# Antibody Fv variants against a DUF2158 domain-containing protein

The target is a DUF2158 domain-containing protein from Pseudomonadota.

Target sequence: MGIRENFKVGSKVVLNSGGPVMTVKSVESTPLSVRYWCQWFAGKKLEQGQFPQDSLEPVPEAGE

Starting Fv, numbered sequentially along its heavy (H:) and light (L:) chains: VH: QVQLVQSGAEVKKPGSSVKVSCKSSGGSIGNVVISWVRQAPGQGLDWMGGIIPGTDEIAYAQKFQGRVTISADIFSNTAYMELNSLTSEDTAVYFCARLEFGPSGEVSYVWGQGTTVTVSS VL: QSALTQPPAVSGTPGQRVTISCSGSDSTIGDNSVNWYQQFPGTAPKLLIYSNNKRPSVVPDRFSGSKSGTSASLAISGLQSEDEAEYYCAAVDDSLQAEVFGGGTQLTVL

This is the structural model for those sequences.
Amino acid sequence: MGIRENFKVGSKVVLNSGGPVMTVKSVESTPLSVRYWCQWFAGKKLEQGQFPQDSLEPVPEAGE
Amino acid sequence: QVQLVQSGAEVKKPGSSVKVSCKSSGGSIGNVVISWVRQAPGQGLDWMGGIIPGTDEIAYAQKFQGRVTISADIFSNTAYMELNSLTSEDTAVYFCARLEFGPSGEVSYVWGQGTTVTVSS
Amino acid sequence: QSALTQPPAVSGTPGQRVTISCSGSDSTIGDNSVNWYQQFPGTAPKLLIYSNNKRPSVVPDRFSGSKSGTSASLAISGLQSEDEAEYYCAAVDDSLQAEVFGGGTQLTVL
């Protein structure tokens, strides 16, 4: 693959391995790498974490 | 605690090449981004390119494509930038910088001291 | 001309709050994070702000960053004479697949 596409703030993503749908909160980018701060609910608890681009997949807006 | 130490100043003739080294101490360069940025006298910062040594992914600014070669040796913990076909317009201070993302999302961005390259006949 | 536009100079007096603007486009500040660097004469740049508004622990909290649309701002409160330096914004430009810097802003403390 090699073409970099940034997820936008507010986008819905999921880890390639599965798990909860997450919202992109902010983007940290360089020409060689992009990392995303994401947030999600684990039950009623709001969680957050930072993930490299290659670990994430997009989620279609209608597939929540 | 991480430091980048660059090779010394160089005086070069037009048409020649220069290779600047950037040695990291206090941390491996394997999984970090090493960038090269130059600054001509009295001017701003100009990104030249970068490398992730562990994956050997390399990017070059279009302005320098074909004249610059960026490389790294993880064993010696040293990155290199070579610029060919020098002209007086290449007179500048050349910086390397090390960007590392920590496991909790913290960012470490450390710059070398700079290497002055003067191109004159 | 830089893809990121900064005023060439700003000034203030000790104790004041000053701001430095950085204007870009959708392909720079719109879609990508903004970093800010401080540079004193004869030295390397130093990271002040990353990810638009985050501050390394060694940087005093009187430095702050913000981003709105395709523009970013660096604010310095409680201005000190030591803050006299050149300040650069930077972001990836997606159309170039490269890092771009603003032209720099010289801050003078009067």

Every structure here, and every verdict on whether a mutation helped, hurt or preserved binding, was computed rather than measured.

## 1. L:Ser33→Pro

In the starting design, the first parent, L:Ser33 of CDR-L1 hydrogen-bonded to the backbone of target residues Val27 and Ser29 and lay against Glu28 (target residues carry no prefix). With proline, predicted affinity was essentially unchanged. The ring packed against all three, L:Ser51 gained a bond to the Val27 backbone, and L:Asn32 lost its bond to Ser29. These gains and losses may have cancelled, and the parent was retained.

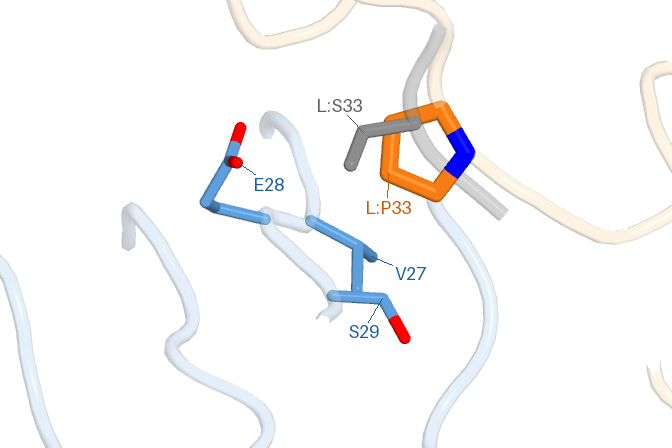
L:Ser33→Pro beside Val27, Glu28 and Ser29, with the old side chain gray, the new one orange and target residues blue. Only one of the repeated predictions is pictured each time, with dashes for its possible hydrogen bonds; the discussion ignores those that don't recur across predictions.

## 2. L:Ser51→Thr

L:Ser51 in CDR-L2 formed a hydrogen bond with Glu28. The threonine variant was level with the parent by the score and was not kept. Threonine preserved the hydroxyl and its bond, so the added methyl apparently offered little, while L:Ser33 lost its bond to the Ser29 backbone.

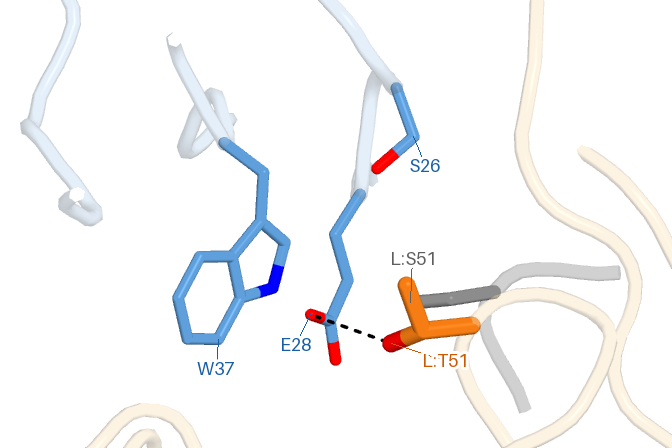
L:Ser51→Thr with Ser26, Glu28 and Trp37.

## 3. H:Ile58→Tyr

H:Ile58 in CDR-H2 only grazed Leu32. Tyrosine left predicted affinity about where it was, and the parent stood. The variant could not be placed reliably on the target, so the tie says little about whether an aromatic ring suits this position.

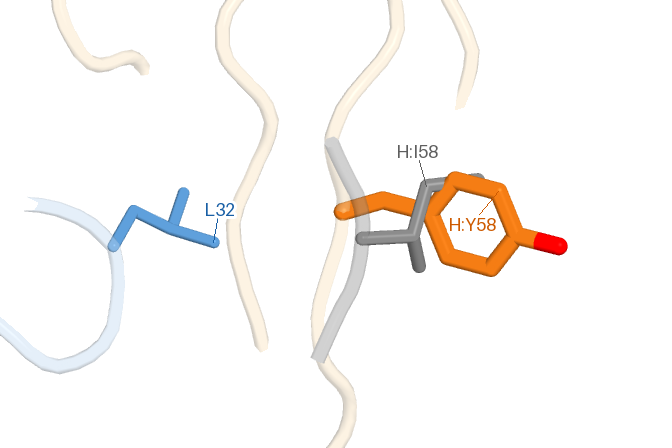
H:Ile58→Tyr near Leu32.

## 4. L:Asp94→Trp

L:Asp94 in CDR-L3 made marginal contact with Arg4 and Asn6, near the target's N-terminus. Predicted affinity rose sharply with tryptophan, and this variant became the parent.

The new residue packed against Met1 and Arg4 and formed a backbone-to-backbone hydrogen bond with Gly2. A broad indole can cover methionine and the long stem of arginine, which probably suited this segment better than a short carboxylate. CDR-H3 also engaged further: H:Phe101 packed against Trp37, the H:Gly102 backbone bonded to it, and H:Val107 met Glu28. L:Ser33 gave up its bond to the Val27 backbone.

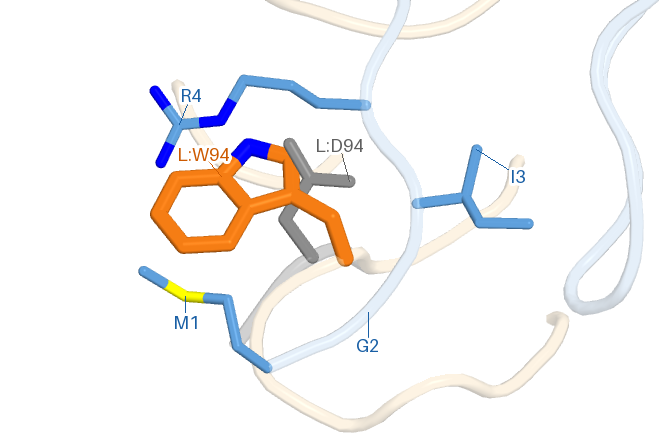
L:Asp94→Trp with Met1, Gly2, Ile3 and Arg4, the old binder superposed on the new pose.

## 5. H:Ser104→Phe

H:Ser104 in CDR-H3 sat at the fringe of Lys25, Trp37 and Gln48. The modelled interface was neither better nor worse with phenylalanine, which was set aside. The ring skimmed the same residues as serine had, apparently finding no surface to settle against.

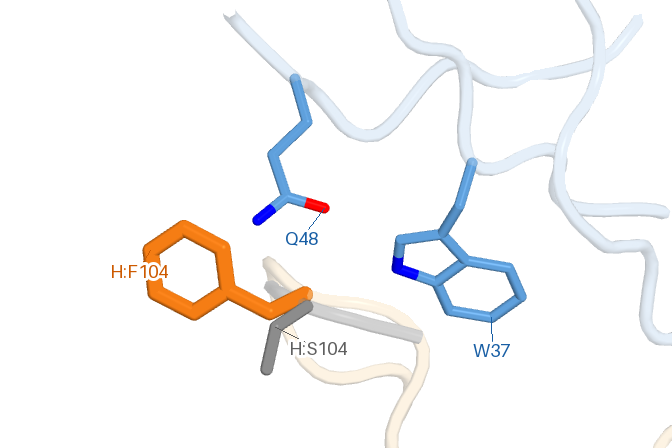
H:Ser104→Phe with Trp37 and Gln48.

## 6. H:Gly105→Tyr

The next CDR-H3 residue, H:Gly105, lightly touched Ser26 and Trp37. Tyrosine scored about the same, leaving the parent in place. It packed against Lys25, Trp37 and Gln48, and H:Val33 reached Thr30. However, H:Gly102 lost its bond to Trp37, H:Leu99 switched from Thr30 to Glu28, and H:Phe101 traded Glu28 for Gln50. The rearrangement may have offset what the ring added.

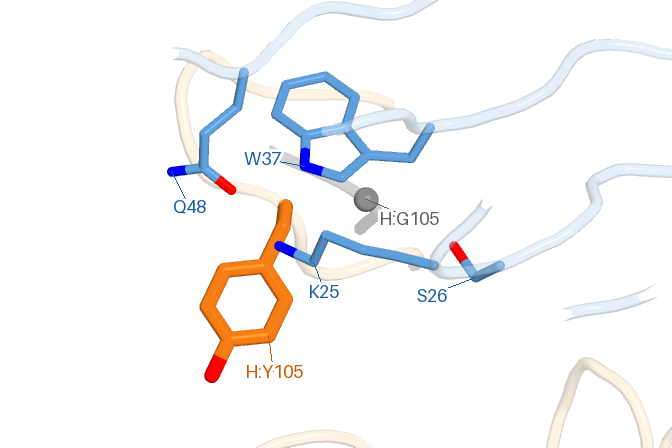
H:Gly105→Tyr with Lys25, Ser26, Trp37 and Gln48.

## 7. H:Val107→Lys

H:Val107 in CDR-H3 rested against Glu28. Predicted affinity held steady with lysine, and the mutation was not adopted. Despite the nearby acid, lysine formed no salt bridge and only brushed Val27 and Glu28. New packing by H:Val33, H:Phe101 and L:Ser51 may have balanced the loss of hydrogen bonds from L:Asn32 and L:Ser33 to Ser29.

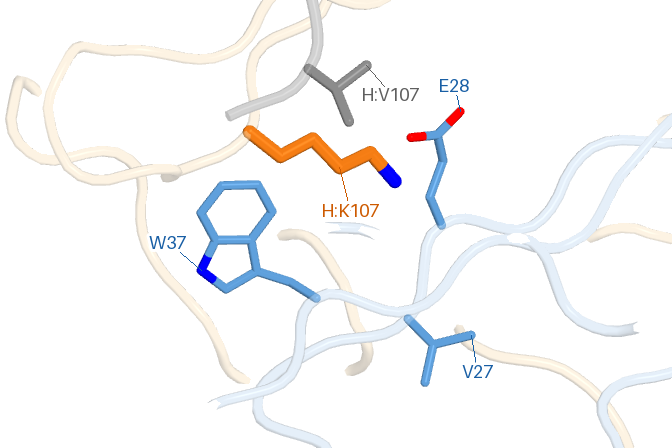
H:Val107→Lys with Val27, Glu28 and Trp37.

## 8. L:Asn32→Asp

L:Asn32 in CDR-L1 was hydrogen-bonded to Ser29. With aspartate the modelled interface deteriorated severely, and the variant was dropped. The Ser29 bond survived, but the pose shifted: H:Leu99 left Thr30, and both H:Phe101 and H:Gly102 lost their hold on Trp37. Aspartate replaces a hydrogen-bond donor with a negative charge, which may be unwelcome in a region containing Glu5 and Glu28.

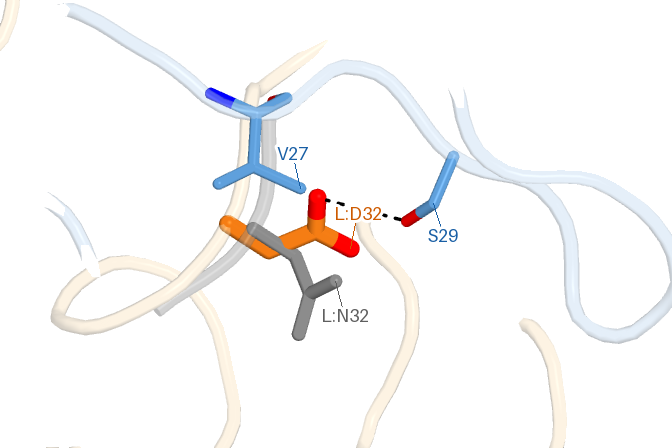
L:Asn32→Asp with Val27 and Ser29, the old binder overlaid on the new pose.

## 9. L:Ser33→Thr

In the current parent, L:Ser33 bonded to Glu5 and Ser29 through both its backbone and its side chain. The threonine variant was clearly superior by the score and became the parent.

Threonine let go of Ser29, kept both kinds of bond to Glu5, and also packed against it. Its methyl probably added contact while preserving the donors that proline, neutral in an earlier parent, lacked. Elsewhere, H:Val33 reached Thr30, H:Phe101 reached Val27, and the H:Glu100 backbone bonded to Glu28. Bonds from H:Gly102 to Trp37 and from L:Asn35 and L:Ser51 to Glu28 disappeared, so the benefit may not have been purely local.

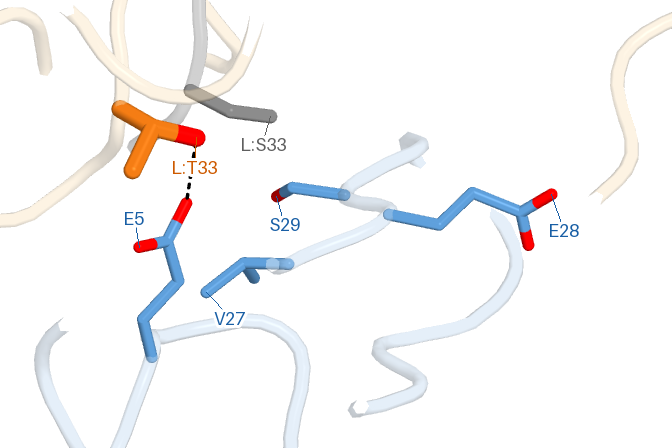
L:Ser33→Thr with Glu5, Val27, Glu28 and Ser29.

## 10. H:Pro103→Ser

H:Pro103 in CDR-H3 had only a glancing contact with Trp37. Serine made no appreciable difference to predicted affinity and was not carried forward. It had no persistent contact with the target, suggesting that neither proline's rigidity nor its touch on Trp37 mattered much.

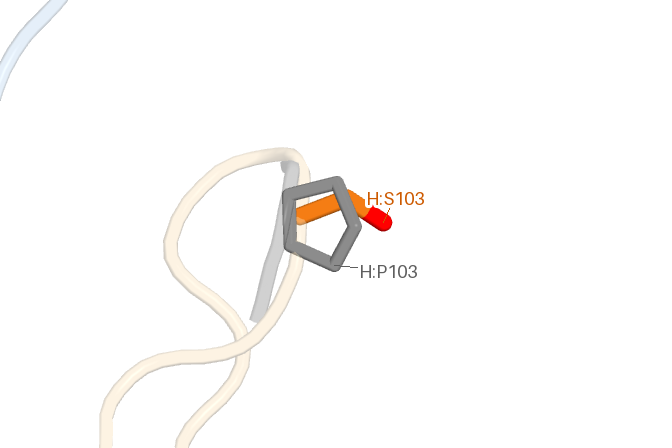
H:Pro103→Ser, with no target residue near enough to draw.

## 11. H:Glu57→Tyr

H:Glu57 in CDR-H2 lay just within reach of Leu32. By the score, the tyrosine variant tied with the parent, which stayed. The ring remained as peripheral as the acid had been. Distant packing appeared, from L:Lys54 to Val9 and Ser26 and from L:Gln97 to Met1, without a net benefit.

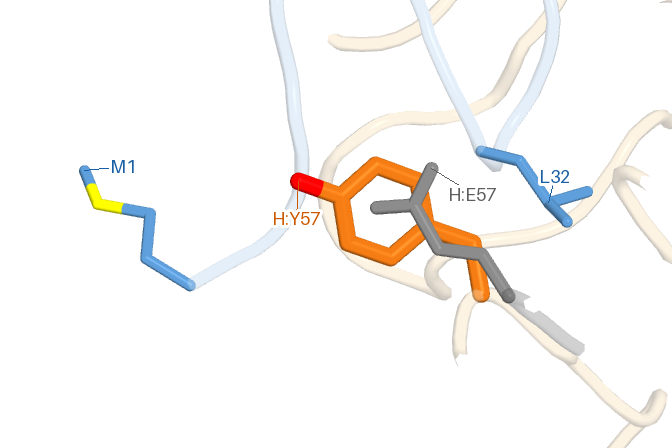
H:Glu57→Tyr with Met1 and Leu32.

## 12. L:Ser51→Asn

By now, L:Ser51 was bonded to the Val27 backbone rather than to Glu28. Asparagine produced a large rise in predicted affinity, and the variant took over as parent.

It kept that bond and packed against Val9, Ser26 and Val27, while L:Lys54 also met Val9. The longer amide probably filled space that serine left open while still satisfying the strand's backbone. Threonine, which had made no difference in an earlier parent, has less reach. The improvement came despite H:Glu100 and H:Val107 losing their contacts with Glu28.

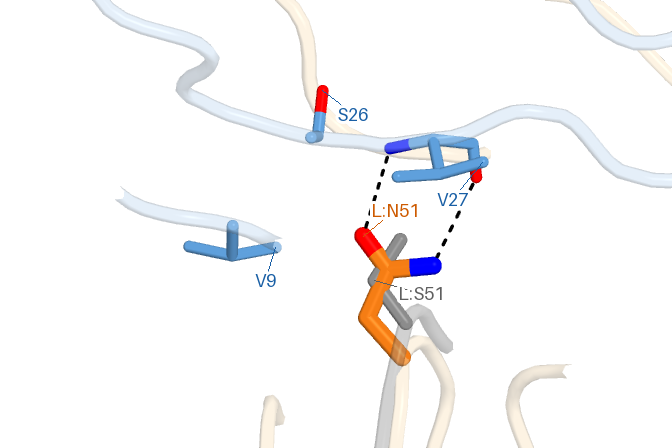
L:Ser51→Asn with Val9, Ser26 and Val27.

## 13. L:Ala98→Ile

L:Ala98 in CDR-L3 was in slight contact with Pro31. Predicted affinity fell steeply with isoleucine, and the parent was kept. No reliable pose emerged, so contacts cannot explain the fall. A branched side chain may have crowded the loop where L:Val92 and L:Glu99 met Pro31.

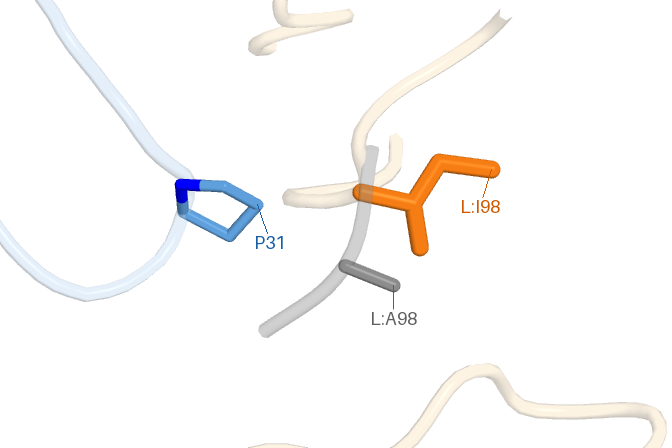
L:Ala98→Ile near Pro31.

## 14. H:Gly50→Lys

H:Gly50 in CDR-H2 scarcely touched Leu32. The lysine variant was far inferior by the score and was discarded. Its placement on the target was uncertain. Glycine may leave necessary room for the Pro31–Leu32 turn, a nonpolar feature poorly suited to a long, charged neighbor.

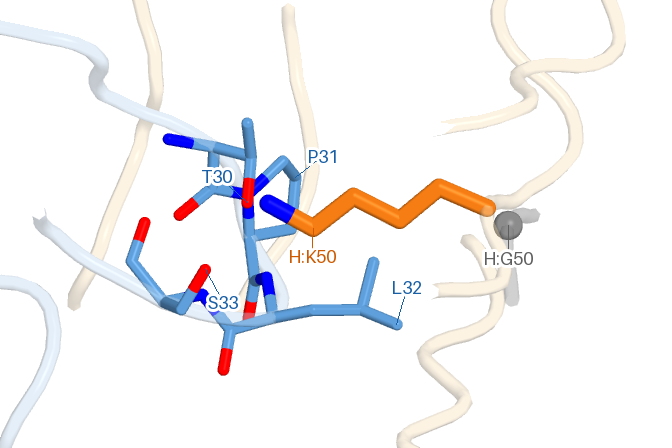
H:Gly50→Lys with Thr30, Pro31, Leu32 and Ser33, the variant overlaid on the parent's pose.

## 15. H:Gly50→Arg

The same glycine at the edge of Leu32 was replaced by arginine. The modelled interface deteriorated drastically, and the parent again stood. As with lysine, no dependable pose was found. Both results fit a shortage of space, but because both residues are long and positive, size and charge could not be separated.

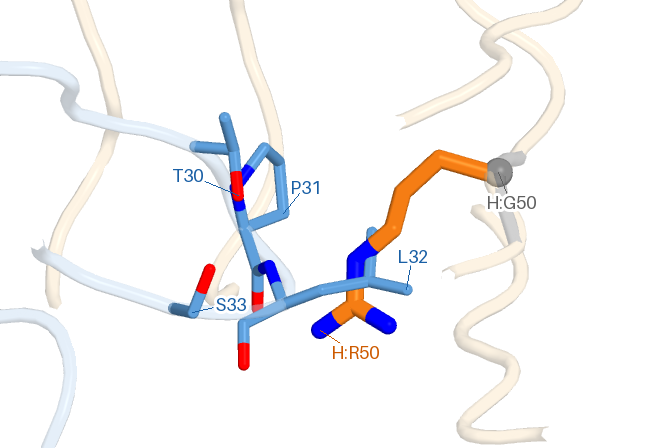
H:Gly50→Arg with Thr30, Pro31, Leu32 and Ser33, the variant overlaid on the parent's pose.

## 16. L:Gln97→Leu

L:Gln97 in CDR-L3 packed against Ile3. Leucine caused a large fall in predicted affinity and was rejected. Although it would seem a natural partner for isoleucine, the variant had no trustworthy pose, and the cause remained unclear. Glutamine's reach or polar tip may help support the loop carrying L:Trp94.

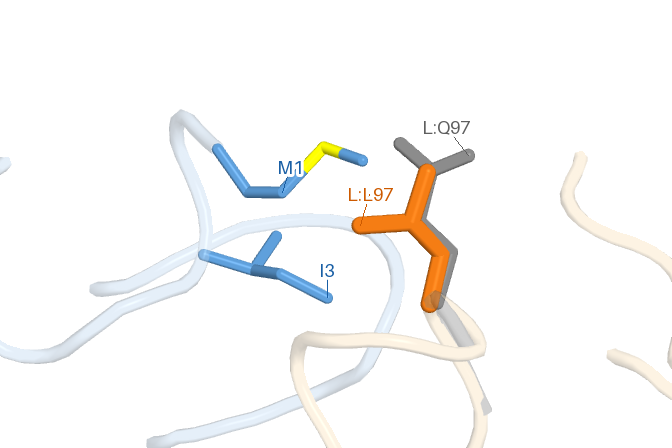
L:Gln97→Leu with Met1 and Ile3, the variant superposed on the parent's pose.

## 17. H:Phe101→Trp

H:Phe101 in CDR-H3 lay across the target's sheet, touching Ser26, Val27, Glu28, Arg35, Tyr36, Trp37 and Gln50. Tryptophan was plainly inferior by the score, so phenylalanine stayed.

The indole hydrogen-bonded to Glu28 and still packed against Ser26, Val27, Glu28 and Trp37, but no longer against Arg35, Tyr36 or Gln50. H:Leu99 also left Thr30, while the H:Pro103 backbone bonded to Gln48. The larger ring probably fitted less well, and the new bonds did not make up for the lost packing.

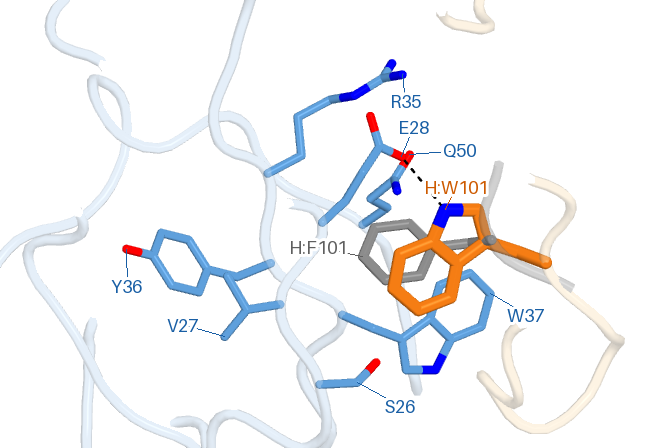
H:Phe101→Trp with Ser26, Val27, Glu28, Arg35, Tyr36, Trp37 and Gln50.

## 18. H:Gly102→Phe

H:Gly102 in CDR-H3 made only faint contact with Trp37. Predicted affinity fell with phenylalanine, which was not retained. The backbones of H:Phe101 and H:Phe102 bonded to Trp37, and H:Pro103 packed against it and bonded to Lys25. Meanwhile, H:Leu99 lost Glu28 and Thr30, and H:Phe101 lost Arg35. Replacing the flexible glycine probably reshaped the loop at the expense of more valuable packing.

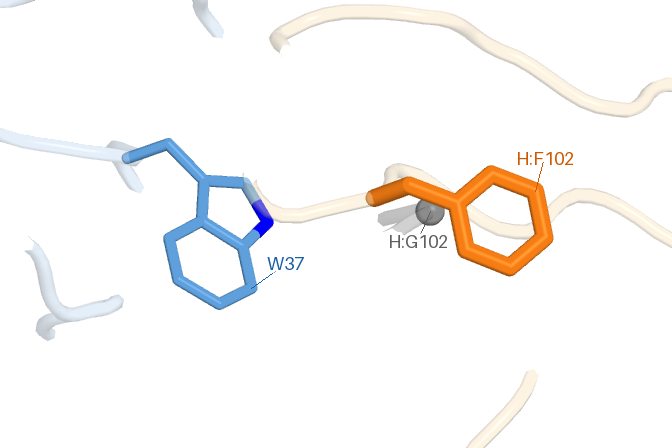
H:Gly102→Phe beside Trp37.

## The resulting design

The best design was variant 12, carrying L:Ser33→Thr/L:Ser51→Asn/L:Asp94→Trp. Its predicted affinity was far above that of the start, and its interface was modelled with confidence.

Final Fv: VH: QVQLVQSGAEVKKPGSSVKVSCKSSGGSIGNVVISWVRQAPGQGLDWMGGIIPGTDEIAYAQKFQGRVTISADIFSNTAYMELNSLTSEDTAVYFCARLEFGPSGEVSYVWGQGTTVTVSS VL: QSALTQPPAVSGTPGQRVTISCSGSDSTIGDNTVNWYQQFPGTAPKLLIYNNNKRPSVVPDRFSGSKSGTSASLAISGLQSEDEAEYYCAAVDWSLQAEVFGGGTQLTVL

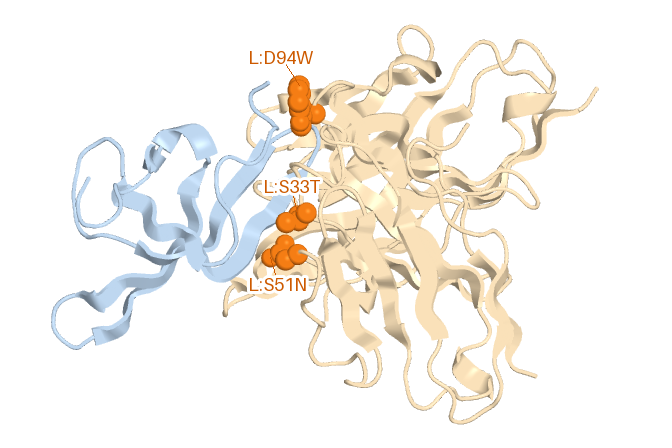
The whole final complex, with the target pale blue, the binder pale orange and side chains differing from the start as orange spheres.

## What this target wants from a binder

The predictions favored a light chain that gripped the target's N-terminal segment and the edge of its sheet. They favored a large aromatic at L:94, where tryptophan covered Met1, Ile3 and Arg4, supported by L:Gln97 on Ile3 and a salt bridge from L:Asp31 to Arg4. Beside Glu5 they favored neutral hydrogen-bonding residues, L:Asn32 and L:Thr33. At L:51 they favored an amide that could bond to the Val27 backbone while packing against Val9 and Ser26.

In the heavy chain, they favored keeping H:Phe101 across the sheet, followed by the flexible H:Gly102, with H:Leu99 against Glu28 and Thr30. The Pro31–Leu32 turn was held largely by nonpolar contacts, from H:Trp47, H:Ile52, H:Ala59 and L:Val92, none of which was varied.

The predictions disfavored an acid at L:32, long basic residues at H:50, isoleucine at L:98, leucine at L:97, and greater bulk at H:101 or H:102. The mutations tried at H:57, H:103, H:104, H:105 and H:107 were neutral. A weak existing contact did not by itself signal room to grow: enlarging L:94 was strongly favored, whereas enlarging H:50 or L:98 was strongly disfavored.